# Fitting a nanobody to a bacterial metal resistance protein

The surface covered by this nanobody is a mostly helical face of a bacterial metal resistance protein, where hydrophobic side chains lie among charged and polar ones.

Target sequence: MQHEHKKHKEITSRLKRVNGHLLKVIAMLENDEECIDIAQQLHAVERALNGAKKALIYNHVNDCLEEKSGTSKSVLEEFKQITKYM

Starting nanobody, 122 residues: QVQLQESGGGSVQPGGSLTLSCAASGYNIRIFISGWFRQAPGKENEGVAAILSKSGSTTYADSVKGRFTISRDNAKDTVYLRMNSLKPEDTAIYYCASLIVALGTGDPNVYWGQGTQVTVSS

Predicted complex (target, then binder):
């Protein structure tokens, strides 16, 4: 419980940073800033979001599938979902 | 660069056996989870079996439970699917997939083999 909360906090913080960056990109669009500058910032947001997603999936495998005692979740169904999102 | 290579497919009669292999290659890789999927003509991709690398915990689709066994050889970075009591409905292209991190990349990715045909017919 404690380390699950701690790891979710780290992912949550990464996502909050991505959200703040995305809001800045929206503001750039609203202020008619240069298209190439907006595209560069949006690309950085995309990369950061993808990184957070991969970190979440990695933590899920290590914390929920491998390390939790007594889990009854189907590893096969979980892996099938992972293959869809990676 | 990480690659997965399946082998061991072929044709057998009903009741026969086959063992599929999936060898992972790449520089300094770590595998977290591996699985086998299959796709028969006109059907969606179906999960067959999966194995967690650390615990070795396995799960199977209901349609193959008791007949198929997934296992791995960590020294060879190879995952196996031993298929016994094969039925015509097991006919499909079988794909292996693994969640792998190569040292130095930092992020895990899912890699797929190209598939190996298994045909079960009289």
């Amino acid at each position: 419980m404690q380390h699950e909360h701690k790891k979710h906090k780290e992912i949550t913080s990464r996502l909050k940073r991505v959200n703040g960056h995305l809001l800045k990109v929206i503001a750039m669009l609203e202020n008619d800033e240069e298209c190439i500058d907006i595209a560069q910032q949006l690309h950085a947001v995309e990369r950061a979001l993808n990184g957070a997603k991969k970190a979440l999936i990695y933590n899920h495998v290590n914390d929920c599938l491998e390390e939790k005692s007594g889990t009854s979740k189907s590893v096969l169904e979980e892996f099938k979902q992972i293959t869809k999102y990676m | 660069q990480v690659q997965l290579q399946e082998s061991g497919g072929g044709s057998v009669q009903p009741g026969g056996s086959l063992t599929l292999s999936c060898a992972a290659s790449g520089y300094n890789i770590r595998i977290f989870i591996s699985g086998w999927f299959r796709q028969a003509p006109g059907k969606e991709n179906e999960g067959v079996a999966a194995i967690l690398s650390k615990s070795g915990s396995t799960t199977y689709a209901d349609s193959v439970k008791g007949r198929f066994t997934i296992s791995r050889d960590n020294a060879k970075d190879t995952v196996y699917l031993r298929m016994n009591s094969l039925k015509p409905e097991d006919t499909a292209i079988y794909y292996c997939a693994s969640l792998i991190v190569a040292l130095g990349t930092g992020d895990p990715n899912v890699y797929w083999g190209q598939g190996t045909q298994v045909t079960v017919s009289s």

Every structure and outcome here comes from a computer's prediction of the complex, and none from an experiment. Numbering runs sequentially along each chain, without an antibody scheme. Mutations always belong to the binder, and target residues are marked as such.

At the start, CDR2 meets target Leu65, Glu66 and Ser74 to Leu76. CDR1 and the framework gather around target Phe79, while CDR3 reaches target Lys54, Tyr58 and Met86. Each step mutates the running best and is compared with it.

## The three loops on the helical face

Step 1. How do Ile33Phe and Gly35Met affect the bound state?

Result: It is predicted to be greatly destabilised. In CDR1, Ile33 rests against target Val75 and Phe79, and Gly35 grazes the latter. The variant cannot be placed reliably, perhaps because the larger side chains crowd this patch.

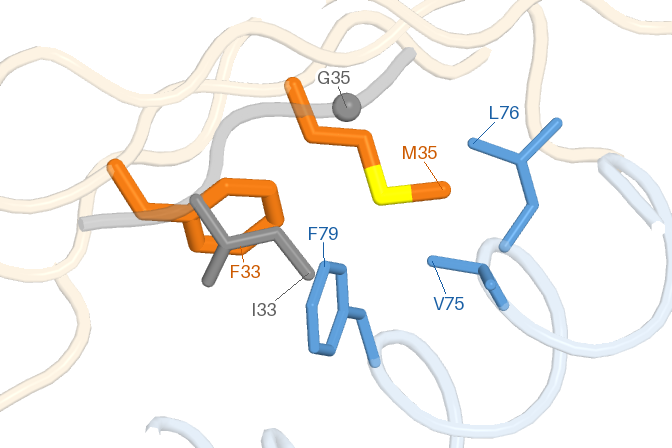
Ile33Phe and Gly35Met near target Val75, Leu76 and Phe79, with old side chains gray, new ones orange and target residues blue. Here and below, any dashes link polar atoms that lie close in one sampled model; the text counts only contacts that most of the models share.

Step 2. With Ser55Ile and Pro108Ser, would binding suffer?

Result: No, predicted binding holds steady. Ile55 gives up serine's hydrogen bonds to target Glu66, and Ser108 only brushes target Lys54, Tyr58 and Met86, where proline sat closely. New contacts may compensate: binder Phe32 and Ile33 reach target Val61, and binder Leu99 reaches target Met86. The starting design remains the running best.

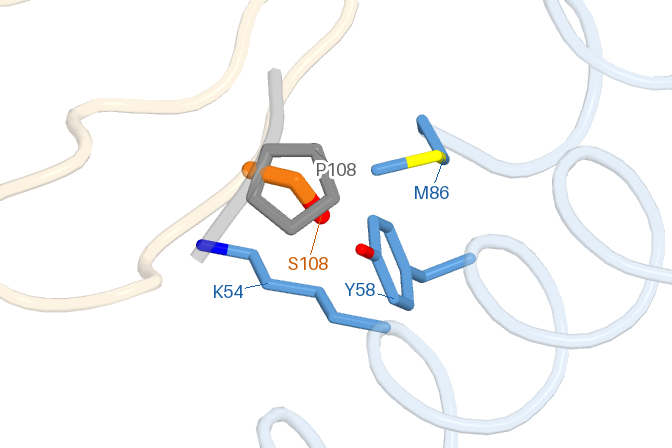
Pro108Ser beside target Lys54, Tyr58 and Met86.

Step 3. What is the verdict on Gly35Asn and Thr59Ile?

Result: Highly detrimental in the prediction, with no dependable binding geometry. Thr59 in CDR2 hydrogen-bonds to the backbone of target Leu76, which an isoleucine side chain cannot do. Asn35 also brings a polar group toward target Phe79, so either mutation could be responsible.

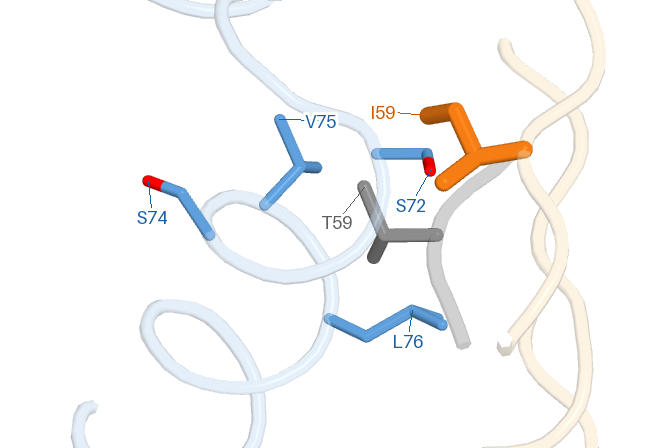
Thr59Ile beside target Ser74, Val75 and Leu76.

Step 4. Would Ala50Tyr and Ser55Glu set this binder back?

Result: Yes, predicted binding worsens sharply, and the placement becomes uncertain. Little Ala50 already touches target Val75 and Leu76, so tyrosine may not fit. Glu55 could also repel target Glu66, serine's hydrogen-bond partner.

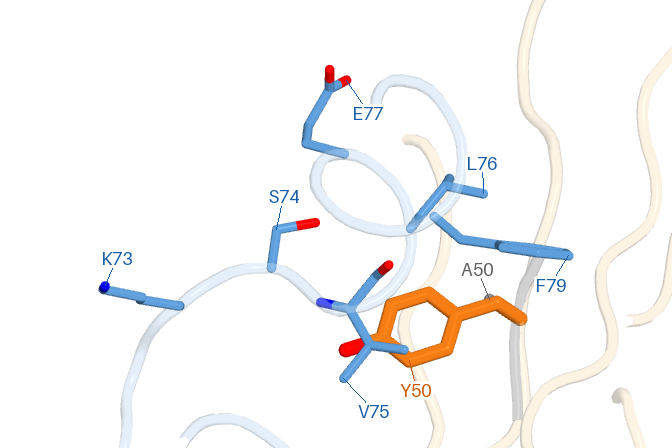
Ala50Tyr laid onto the earlier pose, near target Val75, Leu76 and Phe79.

Step 5. What do Lys54Arg and Pro108His do to the bound state?

Result: The model finds it destabilised and offers no trustworthy pose. Binder Lys54 lies against target Glu66 and makes a backbone hydrogen bond with it, and arginine preserves the charge. Histidine may sit poorly between target Tyr58 and Met86, but its effect is not isolated.

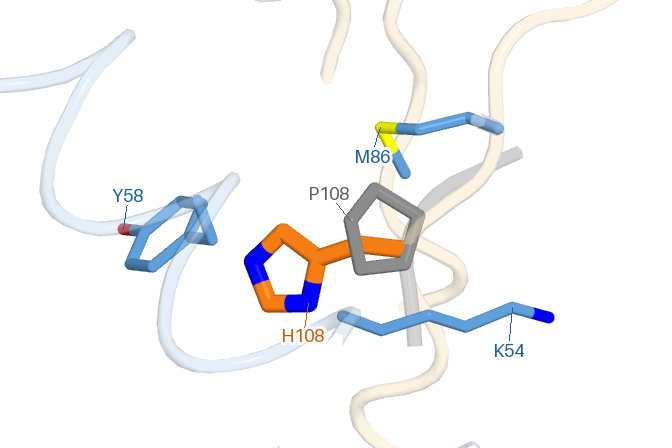
Pro108His beside target Lys54, Tyr58 and Met86.

## Around target Glu66, Val75 and Phe79

Step 6. If Gly35Tyr and Leu52Gly are made, does binding suffer?

Result: Yes, it is expected to. Tyr35 reaches target Val61, Leu76 and Phe79, but Gly52 surrenders leucine's hold on target Leu65, Glu66 and Val75. The nanobody shifts, separating binder Ile33 from target Phe79 and binder Ala50 from target Leu76. The new contacts apparently do not repay these losses.

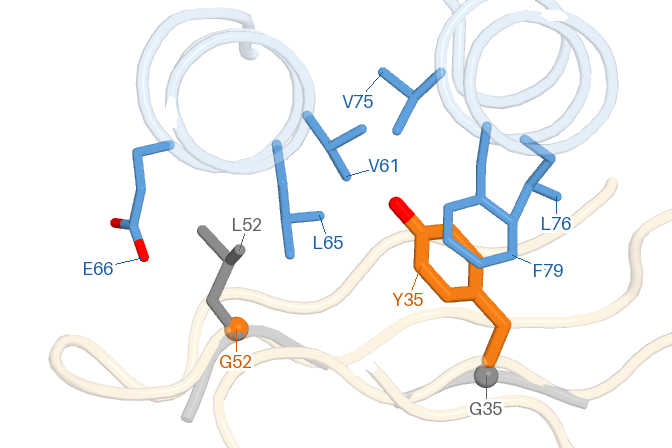
Leu52Gly and Gly35Tyr near target Leu65, Val75 and Phe79, with the old binder laid onto the new pose.

Step 7. How should we judge Ile33Tyr and Ser53Leu?

Result: Strongly detrimental, as modelled, with no convincing complex. A ring at position 33 may again be too bulky for target Val75 and Phe79. Leucine could also disturb the loop where Ser53 makes a backbone hydrogen bond with target Glu66.

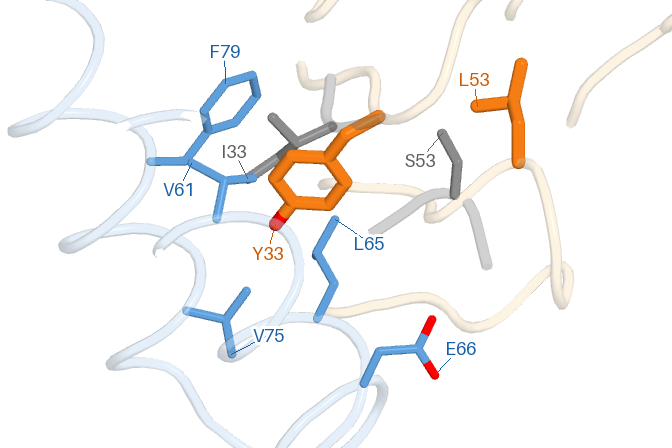
Ile33Tyr and Ser53Leu near target Glu66, Val75 and Phe79.

Step 8. Are Ser34Leu and Val110Trp a move backward?

Result: Yes, predicted binding falls steeply, and the binder finds no settled position. Ser34 only skims target Phe79, while Val110 in CDR3 nestles against target Thr83 and Met86. Tryptophan may overfill that space, though Leu34 could contribute.

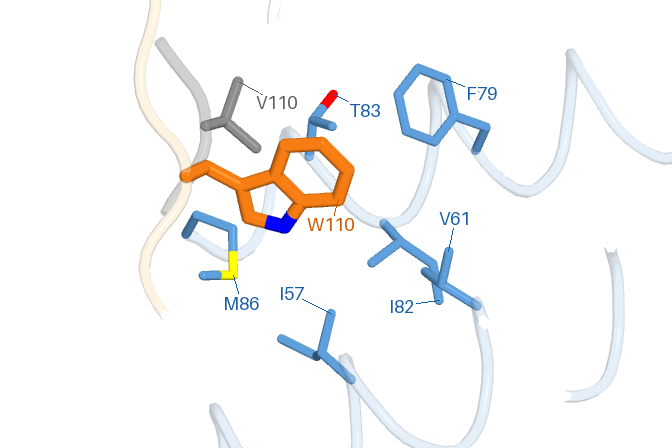
Val110Trp near target Phe79, Thr83 and Met86.

Step 9. How would you describe the bound state after Ile33Thr and Lys54Arg?

Result: Severely destabilised, according to the prediction, and its geometry is unclear. Threonine brings a hydroxyl to the hydrophobic patch of target Val75 and Phe79, a plausible cost. Yet Arg54, beside target Glu66, also appears in the losing pair of step 5, so it remains suspect.

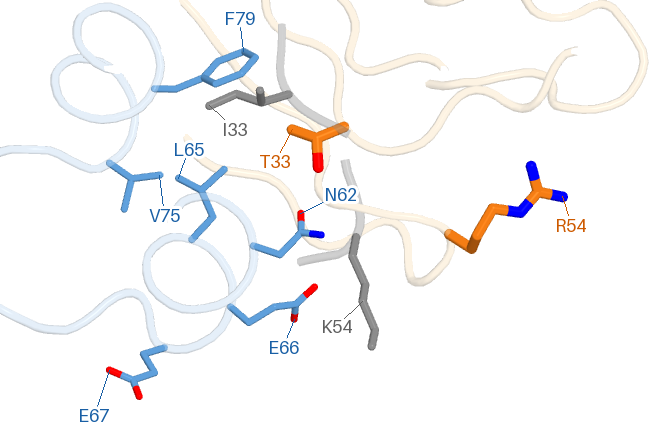
Ile33Thr and Lys54Arg near target Glu66, Val75 and Phe79.

Step 10. Would Leu52Phe and Thr59Asp hurt binding?

Result: No, computed binding changes little. Phe52 still covers target Leu65 and Val75, and Asp59 hydrogen-bonds to target Ser74 in place of threonine's bond to target Leu76. Binder Lys54 and Ser55 lose their hydrogen bonds to target Glu66, suggesting those bonds can be traded away. The pair is not kept.

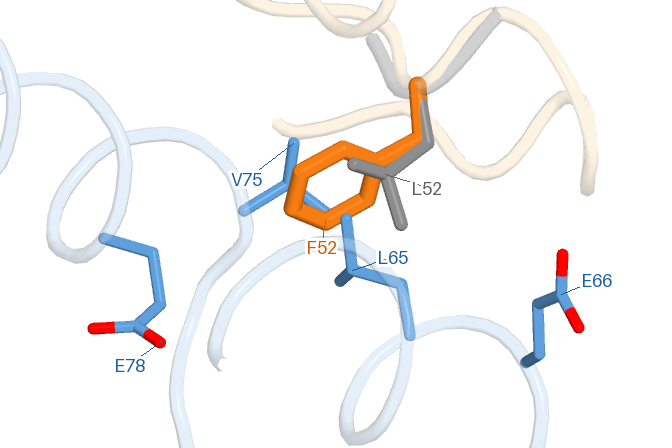
Leu52Phe among target Leu65, Glu66, Val75 and Glu78.

Step 11. And the verdict on Ile33Val and Ser34Glu?

Result: Neutral in the model. Val33 keeps target Phe79 but lets go of target Val75, and Glu34 stays as marginal as serine. Binder Arg30 gains a salt bridge to target Glu66, while binder Leu52 and Lys54 lose contacts with it. Valine resembles threonine in shape, hinting that position 33 prefers a compact, nonpolar side chain. The starting design stays.

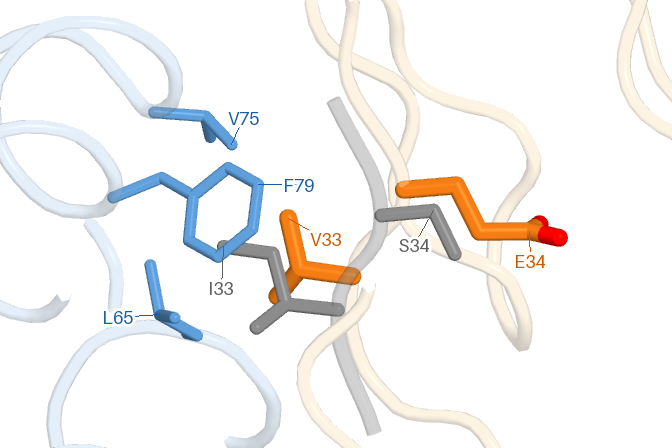
Ile33Val and Ser34Glu near target Leu65, Val75 and Phe79.

## CDR3 and the target's C-terminal end

Step 12. Would Asn28Pro and Pro108Leu be a setback?

Result: No, predicted binding improves, and this becomes the running best. Leu108 keeps target Met86 and exchanges target Lys54 and Tyr58 for target Ile57, a natural hydrophobic partner. Binder Phe32 gains target Val61, and binder Thr59 bonds to the backbone of target Val75. Position 28 in CDR1 has no lasting contact before or after, so leucine is the likelier cause, although proline might help by stiffening its loop.

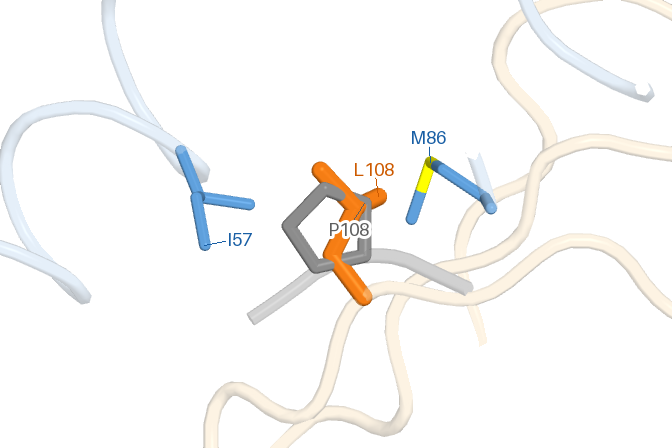
Pro108Leu beside target Ile57 and Met86, with the old binder laid onto the new pose.

Step 13. What impact do Leu99Val and Leu108Tyr have on the bound state?

Result: It is heavily destabilised in the prediction, leaving no credible pose. Both leucines touch target Met86 in the running best. Valine may fall short of it, while tyrosine may be too large beside target Ile57.

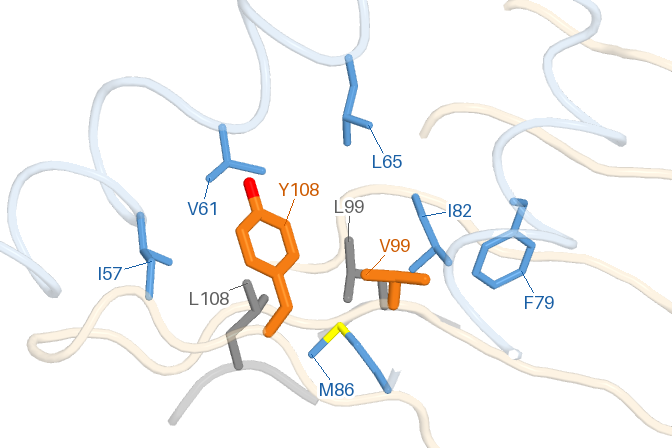
Leu108Tyr and Leu99Val laid onto the earlier pose, near target Ile57, Ile82 and Met86.

Step 14. Does binding suffer with Ala97Ile and Leu103Tyr?

Result: Yes, the predicted loss is large. Ile97 still meets target Phe79, but Tyr103 drops leucine's contact with target Tyr58. Binder Ala50 parts from target Val75 and Leu76, and binder Ser55 loses its backbone bond to target Glu66. The added bulk at 97 may wedge the surfaces apart.

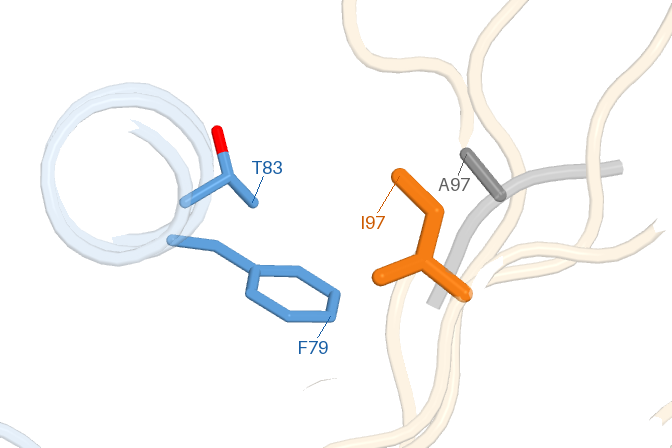
Ala97Ile beside target Phe79 and Thr83.

## CDR2 and CDR1 along the helices

Step 15. What is your verdict on Leu52Tyr and Thr59Ser?

Result: Neutral, as computed, so the running best stands. Tyr52 retains target Leu65 and Val75 and hydrogen-bonds to target Glu78. Ser59 bonds to the backbone of target Val75 and Leu76, while binder Ser55 loses its bonds to target Glu66. As in step 10, a large residue at 52 and a small polar one at 59 seem acceptable.

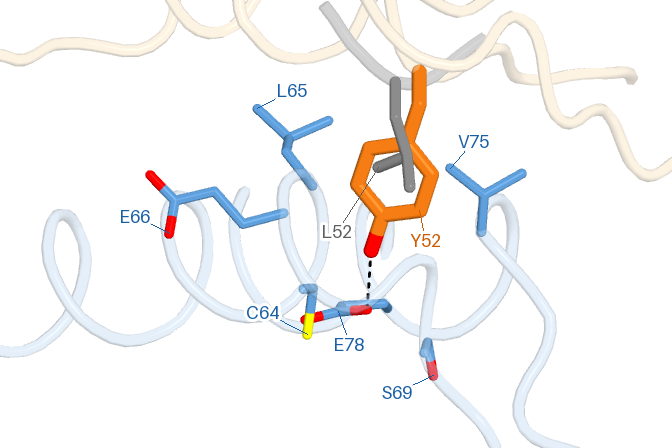
Leu52Tyr among target Leu65, Glu66, Val75 and Glu78.

Step 16. Would Phe32Glu and Lys54Val take the binder backward?

Result: Yes, predicted binding is much worse. Phe32 spans target Ile57, Val61, Asn62 and Leu65, whereas Glu32 meets only target Tyr58. Val54 forfeits lysine's contacts with target Asn62 and Glu66 and its salt bridge to target Asp63. The pose moves, pulling binder Ala50 and Leu52 off target Val75. Both mutations make the binder less positive, which may ill suit these nearby acids.

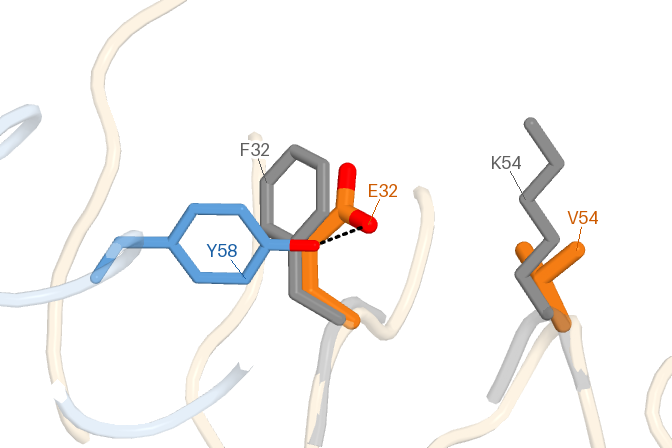
Phe32Glu and Lys54Val with target Tyr58, the old binder laid onto the new pose.

Step 17. How do Phe32Leu and Val110Leu change the bound state?

Result: It is predicted to be stabilised, and both mutations are kept. Leu110 holds target Thr83 and Met86 and extends to target Phe79. Leu32 leaves phenylalanine's partners for target Tyr58, to which binder Arg30 now hydrogen-bonds. Glu32 also meets target Tyr58, so that contact alone probably does not explain the gain. Neither leucine is tested separately.

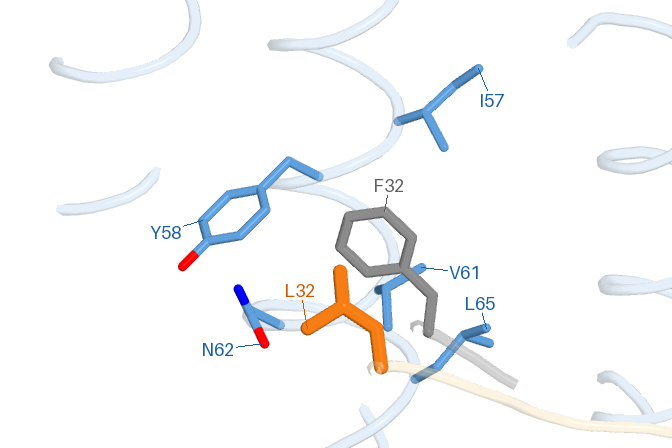
Phe32Leu near target Ile57, Tyr58, Val61, Asn62 and Leu65.

## What this surface asks of a binder

The best design overall carries Asn28Pro, Phe32Leu, Pro108Leu and Val110Leu. It is predicted to be far better than the start, though confidence in its interface is only moderate.

Final sequence: QVQLQESGGGSVQPGGSLTLSCAASGYPIRILISGWFRQAPGKENEGVAAILSKSGSTTYADSVKGRFTISRDNAKDTVYLRMNSLKPEDTAIYYCASLIVALGTGDLNLYWGQGTQVTVSS

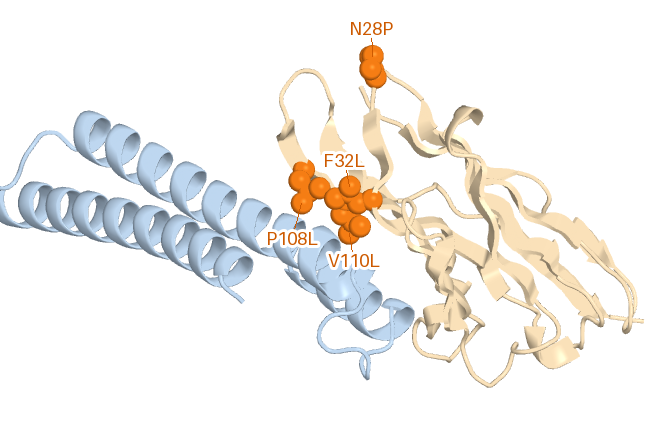
The final complex, with the target pale blue, the binder pale orange and side chains that differ from the start as orange spheres.

The predictions favor close hydrophobic coverage of target Val75, Leu76, Phe79, Thr83 and Met86. Binder Ile33, Phe37, Ala50, Ala97, Leu99 and Trp112 supply much of it. Leucine suits binder positions 108 and 110, reaching target Ile57 and Phe79 respectively, and position 32 beside target Tyr58.

In CDR2, they favor leucine or an aromatic at 52, lysine at 54 near target Glu66, and a small hydrogen-bonding residue at 59. At the other edge, binder Asp107 and Asn109 provide polar partners for target Lys54.

They disfavor replacing binder Gly35, enlarging Ala50 or Ala97, emptying position 52, and placing rings at 33 or aromatics at 108 or 110. Because every mutation comes paired with another, these are leanings inferred from pairs, and none is proof about a single residue.